A proline on a surface loop sits in the midst of this binding site, with a tyrosine and several arginines nearby. The target is a bacterial ChrR-like cupin domain-containing protein, and the binder is a helical miniprotein of 89 residues.

Target sequence: MINIQESRYGVDELLVADAEADERRWLPFGDSAFTLPLLFDVRGGSWVSIFKAKGVGTIERHRHSNPVTGWTLEGTWGYRERDWIARPGTFIFEPAGDIHTLYVHPEAGHMKALFHVFGPLVYLDDDGNAEGYDDVLVRLDRYAAHCKSVGLGEDFVRTLIR

Starting binder: SEENKRRVEMMREFAKQLAKKIRAVLEDPGLTPEEKLAKLDELEEEMNEFLAKFAGVKDPKVKKTRKLAYDDLMRYFRIVRKKVRKMMQ

This is the structural model for those sequences.
Amino acid sequence: MINIQESRYGVDELLVADAEADERRWLPFGDSAFTLPLLFDVRGGSWVSIFKAKGVGTIERHRHSNPVTGWTLEGTWGYRERDWIARPGTFIFEPAGDIHTLYVHPEAGHMKALFHVFGPLVYLDDDGNAEGYDDVLVRLDRYAAHCKSVGLGEDFVRTLIR
Amino acid sequence: SEENKRRVEMMREFAKQLAKKIRAVLEDPGLTPEEKLAKLDELEEEMNEFLAKFAGVKDPKVKKTRKLAYDDLMRYFRIVRKKVRKMMQ
Repeated sequence: MINIQESRYGVDELLVADAEADERRWLPFGDSAFTLPLLFDVRGGSWVSIFKAKGVGTIERHRHSNPVTGWTLEGTWGYRERDWIARPGTFIFEPAGDIHTLYVHPEAGHMKALFHVFGPLVYLDDDGNAEGYDDVLVRLDRYAAHCKSVGLGEDFVRTLIR
Repeated sequence: SEENKRRVEMMREFAKQLAKKIRAVLEDPGLTPEEKLAKLDELEEEMNEFLAKFAGVKDPKVKKTRKLAYDDLMRYFRIVRKKVRKMMQ
């Protein structure tokens, strides 16, 4: 019989009680879109954020090297490469290697979803060549700069690192 | 300008209402698949007539909104027509 106890060597839990209360926490992300980071899992290489967008717009074409999971909170959206449409309550598992171009579906004209991105992604040009790159550390650095610029302080991001 | 902001909002509202009509056609149990396809053709014409009103506007944001609204709605027509054609099999 193995006795199981709470680990004395784990990282601290993270609780974000009211993530959207401070509008400064939203990072602009392209035209008419914003991301709100909740967790930078730097040891695992993943991150969790709320993403929102409105109007007729898209997020650049990219390929994930690892899975993504998503939960739709508001509105309607999809990937131009797929036939499904996400609505509130929709869960999506995106396998590694998928190429996606996120768009806001006109039915609601806006969207908000929780995404867990399990690893890096590569942005692609029209010919399929790599033209950009994100991972948990690139995203963290970008958010730290944002926090500094809006008065949250550069070190605010440390509260979201695990 | 204020007029171009109004044009963008008009196109966004139209796209929202048209998308709702497309979904309503798909989900209408009183229509045969053939009737659904015919109504979708009518809605596509309504879209083309509406967006034609903005074809001559030079403002970059209006032009971008028009193109994206057209592309997004045409994609939705394709998705829905595909579903309706499966009902015929």

All structures and outcomes here are computed by a structure prediction model rather than measured, so real binding may differ.

The binder meets the target with its first and third helices. Helix 1 reaches the target's G55, R87, P106 and E107, while helix 3 runs from the target's V56 past P106, Y103 and R80 to D83. Each trial makes substitutions in the working design, the best binder so far, and is compared with it.

Q: What happens with R to L at position 23 and R to F at position 75? On helix 1, R23 forms a salt bridge with target E107 and lies against the like-charged target R87. On helix 3, R75 rests on target R80 and Y103 and hydrogen bonds to the target backbone at Y79, R80 and R82.

A: The predicted effect is negative, so the starting binder stays. The pose changes, with L23 against target E107 and F75 against target R80 and Y103. Neither new side chain can make the old polar interactions, a plausible cost, though their effects cannot be separated.

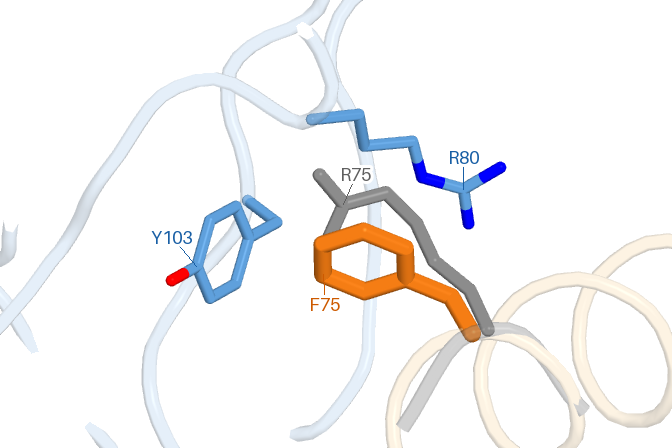
R to F at position 75 beside target R80 and Y103, with the old binder laid onto the new pose, the old side chain gray, the new one orange and target residues blue. Each close-up shows one of several predicted models, with close polar atoms joined by dashes; some don't hold up in repeat predictions, and the text doesn't count them.

Q: What if R to L at position 23 comes with Y to F at position 76? Y76, on helix 3, lies against target I85 and H105.

A: This variant is far less likely to bind, by the model, which cannot place it reliably. The loss of the arginine's charge, the tyrosine's hydroxyl or both could be responsible.

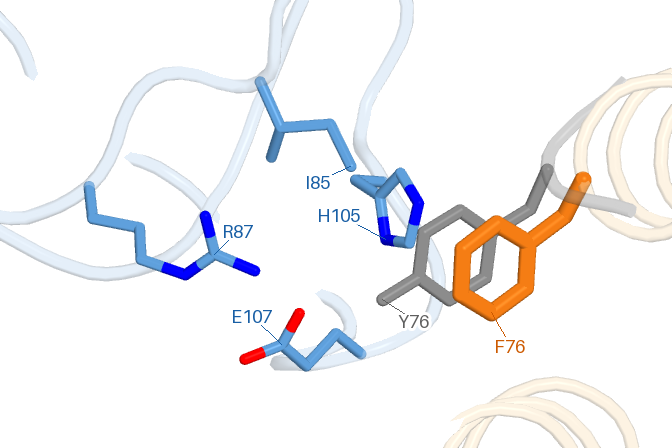
Y to F at position 76, with target I85, R87, H105 and E107.

Q: How about R to I at position 12 with D to E at position 71? R12, on helix 1, touches target G55, while D71, on helix 3, has no steady partner on the target.

A: The predicted effect is positive, and both substitutions enter the working design. I12 only grazes target G55 and V56, while E71 forms a salt bridge with target R80. Glutamate's extra carbon may bring the charge within reach, but either substitution could account for the gain.

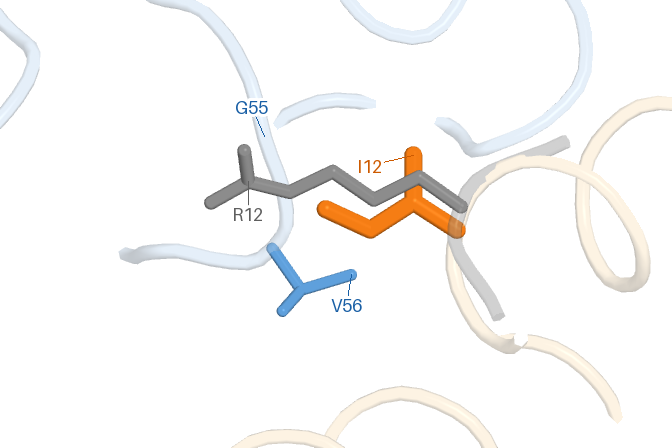
R to I at position 12, near target G55 and V56.

Q: What does R to H at position 75 do? In the working design, R75 lies against target R80 and Y103 and hydrogen bonds to the R80 backbone, putting positive charges close together.

A: By the model, binding becomes much more likely, and H75 is carried forward. It keeps the packing and hydrogen bonds to the backbone of target R82. Elsewhere, binder A15 meets target P106 and binder K64 forms a salt bridge with target D31. Histidine, being mostly neutral, probably relieves the repulsion while still filling the space and offering a polar group.

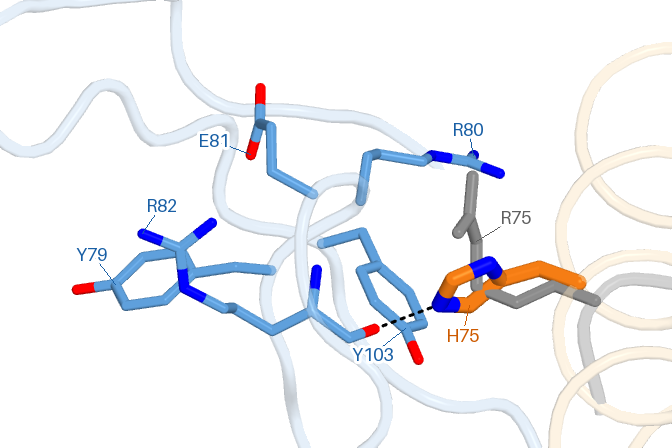
R to H at position 75, with target R80, R82 and Y103.

Q: And M in place of the arginine that pairs with target E107 beside target R87, that is, R to M at position 23?

A: The predicted effect is strongly negative, and no dependable binding pose emerges. Methionine is long and flexible but uncharged, which suggests that the salt bridge is worth more than any repulsion from target R87 costs.

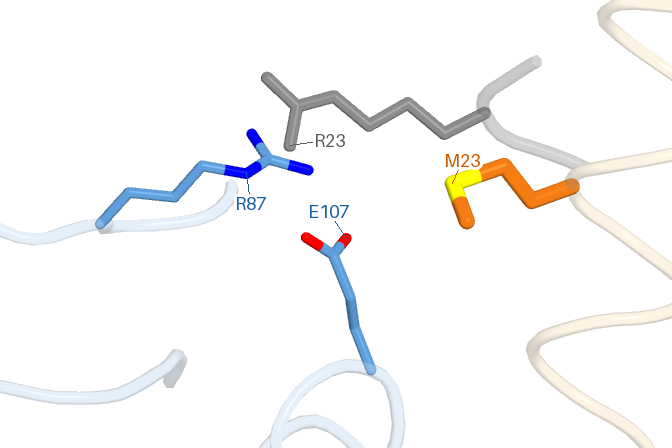
R to M at position 23, with target R87 and E107.

Q: What comes of A to L at position 15 plus L to T at position 68? A15, on helix 1, touches target P106, and L68, on helix 3, touches target V56.

A: The pair is much less likely to bind, by the model. L15 merely brushes target V56 and P106, T68 contacts target V56 and G57, and binder T65 loses V56. New hydrogen bonds from binder H75 to target Y103 and the R80 backbone do not compensate. Leucine may crowd position 15, or threonine may be too small and polar at 68.

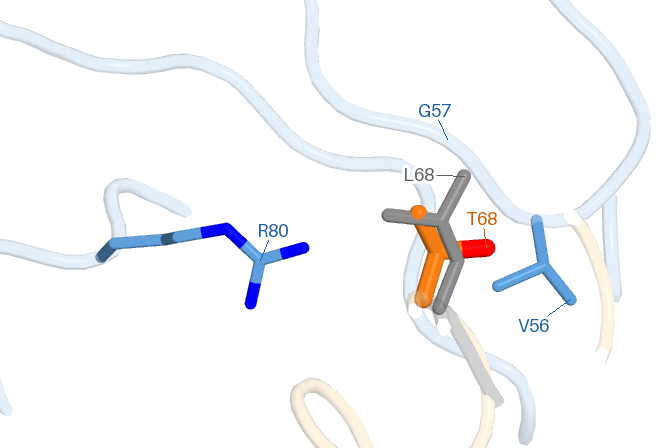
L to T at position 68, with target V56, G57 and R80.

Q: How does the binder fare with R to E at position 23 and A to E at position 38? R23 pairs with target E107, while A38, on helix 2, makes no steady target contact.

A: A large negative effect is predicted, and the model no longer settles on a pose. An acid facing target E107 would turn attraction into repulsion, making position 23 the likelier cause, although position 38 is not tested alone.

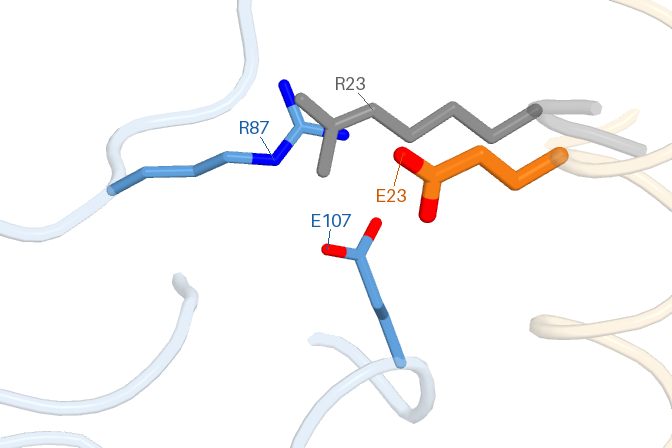
R to E at position 23, with target R87 and E107.

Q: What about D to F at position 72? This helix 3 aspartate forms a salt bridge with target R80 and rests on target P106.

A: The model rates binding as far less likely. F72 spreads over target V56, T58, R80, Y103 and P106, but the salt bridge is gone, binder A15 leaves target P106, and binder H75 stops packing against target R80. The ring probably displaces its neighbours, so touching more of the target need not mean fitting it better.

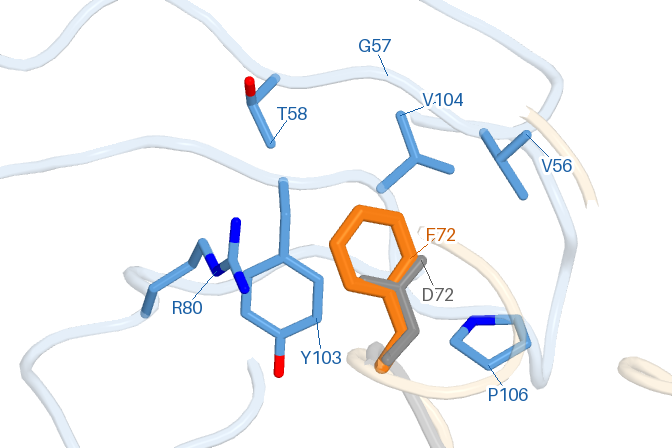
D to F at position 72, among target V56, T58, R80, Y103 and P106.

Q: What follows from E to L at position 71? In the current working design, E71 makes only glancing contact with target R80.

A: The predicted effect is negative, and E71 stays. L71 also just skims target R80, and binder A15 loses target P106. Even a loosely placed glutamate may offer an attraction to arginine that leucine cannot.

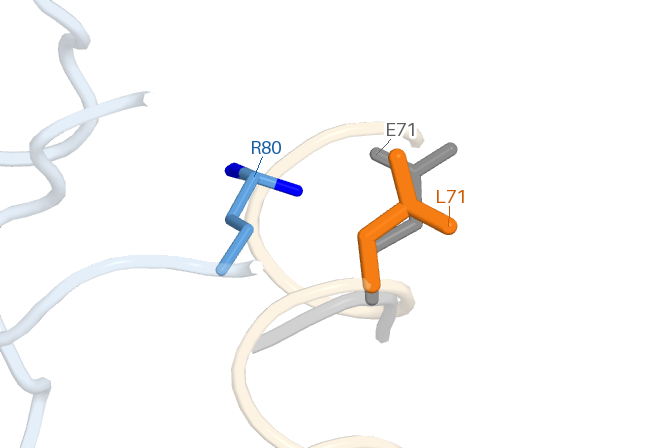
E to L at position 71, beside target R80.

Q: L73, on helix 3, sits against target P106. What is the effect of L to Y at position 73?

A: It is strongly negative in the prediction, which leaves the binder's placement uncertain. There are no reliable new contacts to explain this, but a larger, stiffer side chain may not fit beside the proline.

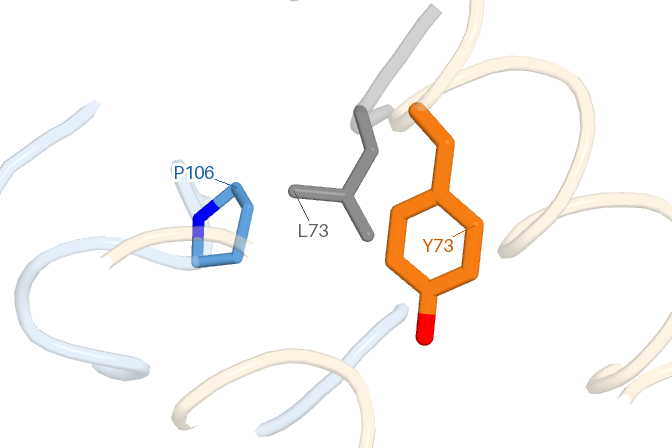
L to Y at position 73, beside target P106.

Q: What happens with D to N at position 72, where the aspartate pairs with target R80 and touches target P106?

A: The variant is more likely to bind, by the model, and becomes the working design. N72 hydrogen bonds to target R80 and the backbone of target V104, and nestles against target Y103 and P106. Binder I12 settles onto target G55, while binder R23 stops packing against target R87. An amide can donate as well as accept hydrogen bonds, which probably lets it engage both arginine and backbone without added bulk.

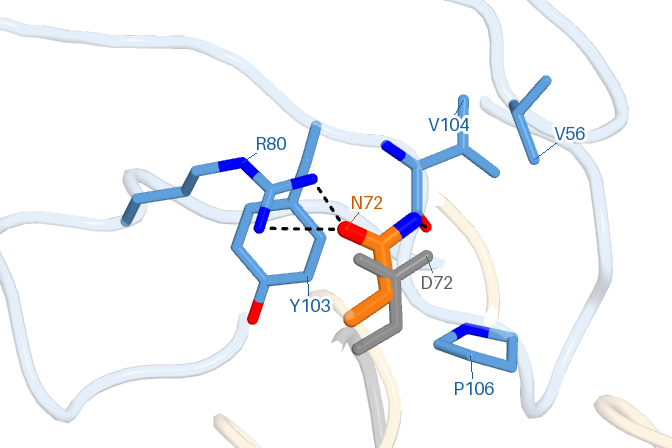
D to N at position 72, with target R80, Y103, V104 and P106.

Q: How do T to W at position 65 and N to R at position 72 fare together? T65, on helix 3, touches target V56, and N72 links target R80 with the V104 backbone.

A: Their predicted effect is strongly negative. W65 covers target G55 and V56. R72 hydrogen bonds to the target backbone at G55 and V104 but gives up the bond to target R80. Despite some new contacts elsewhere, binder E71 loses its salt bridge, and binder I12 and L73 lose their packing. An arginine so near target R80 may be both too large and repelled, though the tryptophan could also contribute.

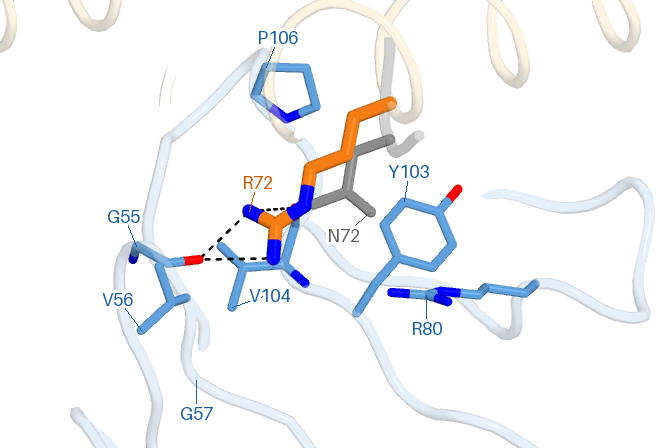
N to R at position 72, with target G55, R80, Y103, V104 and P106.

Q: What does E to K at position 9 do? This helix 1 glutamate has no lasting contact with the target.

A: The predicted effect is roughly neutral, and the working design keeps E9. K9 finds no steady partner either, so the charge reversal is probably too remote to matter.

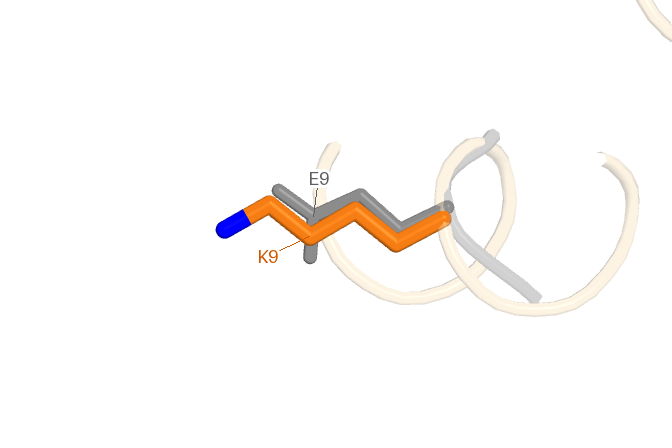
E to K at position 9, with no target residue close enough to draw.

Q: What about H to A at position 75? The histidine lies against target R80 and Y103 and hydrogen bonds to the backbone of target R82.

A: Binding is far less likely, by the model. A75 scarcely reaches target Y103, and binder N72 loses target P106. Binder E71 leans on target R80, and binder R78 picks up hydrogen bonds to the target backbone at R80 and R82, but these apparently cannot replace the ring's packing.

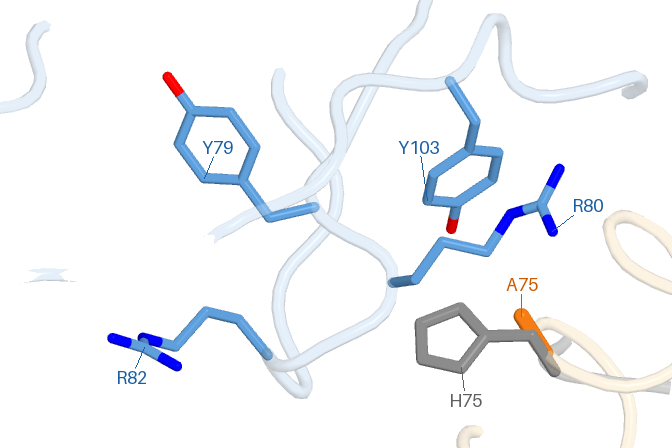
H to A at position 75, with target Y79, R80, R82 and Y103.

Q: Y76 rests on target I85 and H105. How does Y to M at position 76 turn out?

A: The model predicts a large negative effect. M76 keeps target H105 but loses I85, suggesting that a slim, flexible chain covers this patch less well than a tyrosine ring.

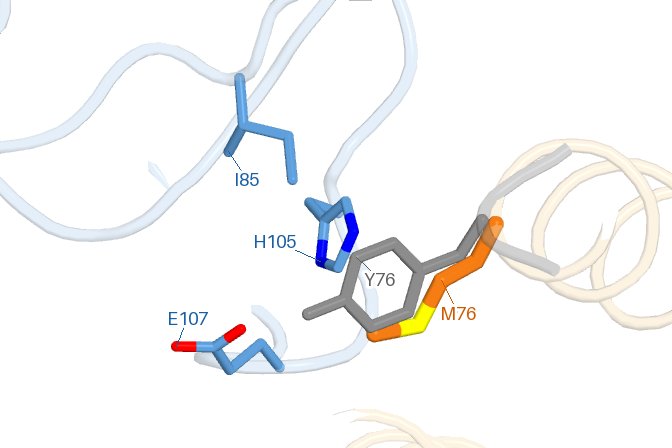
Y to M at position 76, with target I85, H105 and E107.

Q: What comes of H to E at position 75, where histidine contacts target R80, Y103 and the R82 backbone?

A: The predicted effect is strongly negative. E75 retains only the packing against target Y103 and forms no salt bridge, despite the nearby arginines. A charged glutamate cannot donate a hydrogen bond, so it may suit the backbone carbonyls here poorly.

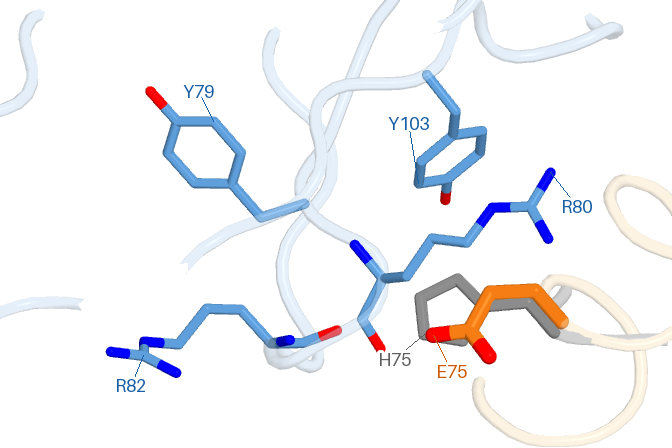
H to E at position 75, with target Y79, R80, R82 and Y103.

Q: What does Y to R at position 76 do, replacing the ring that lies on target I85 and H105?

A: By the model, this variant is much less likely to bind. R76 still touches both residues but brings a positive charge close to target R87. Repulsion and the loss of the ring probably both count against it.

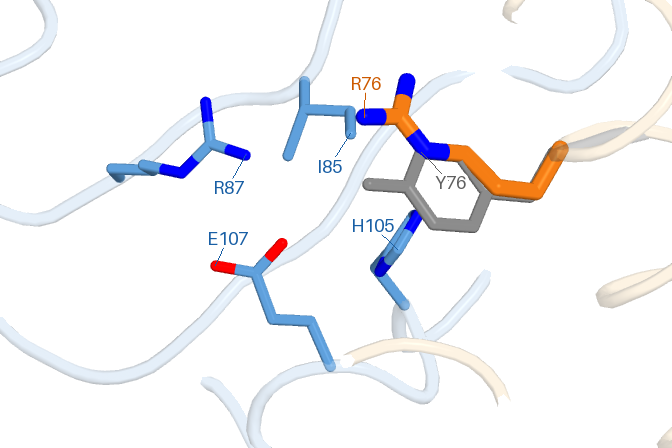
Y to R at position 76, with target I85, R87, H105 and E107.

The best design overall carries R to I at position 12, D to E at position 71, D to N at position 72 and R to H at position 75. The model is confident in its interface and rates it far more likely to bind than the start.

Final binder: SEENKRRVEMMIEFAKQLAKKIRAVLEDPGLTPEEKLAKLDELEEEMNEFLAKFAGVKDPKVKKTRKLAYENLMHYFRIVRKKVRKMMQ

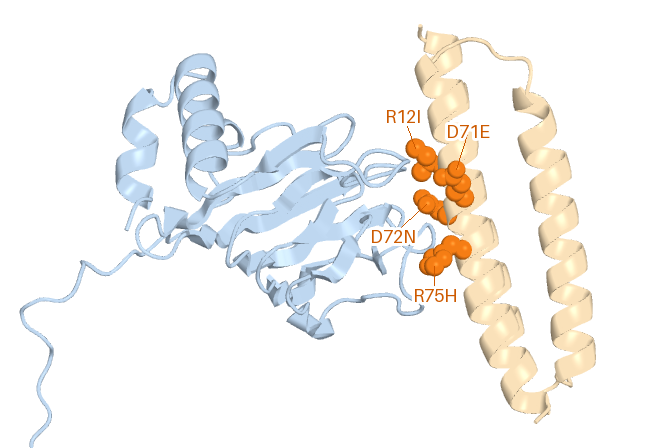
The whole final complex, with the target pale blue, the binder pale orange and the side chains that differ from the start as orange spheres.

So what does this target want from a binder? The predictions favor a helix 3 built around positions 72, 75 and 76. Asparagine at 72 and histidine at 75 offer polar, largely uncharged groups that fit against target R80 and Y103 and hydrogen bond to the target backbone. Tyrosine at 76 covers target I85 and H105.

Around that core, the model favors modest, mostly nonpolar side chains: leucine at 73 against target P106 and, on less direct evidence, alanine at 15 by the same proline, with threonine at 65 and leucine at 68 on target V56. The favored charges are arginine at 23 for target E107 and glutamate at 71 for target R80. Binder R78 and K82 also pair with target D83, though no trial tests them.

The predictions argue against removing the positive charge at 23, crowding target P106 with bulky side chains, putting alanine or a charged residue at 75, and giving up the tyrosine at 76.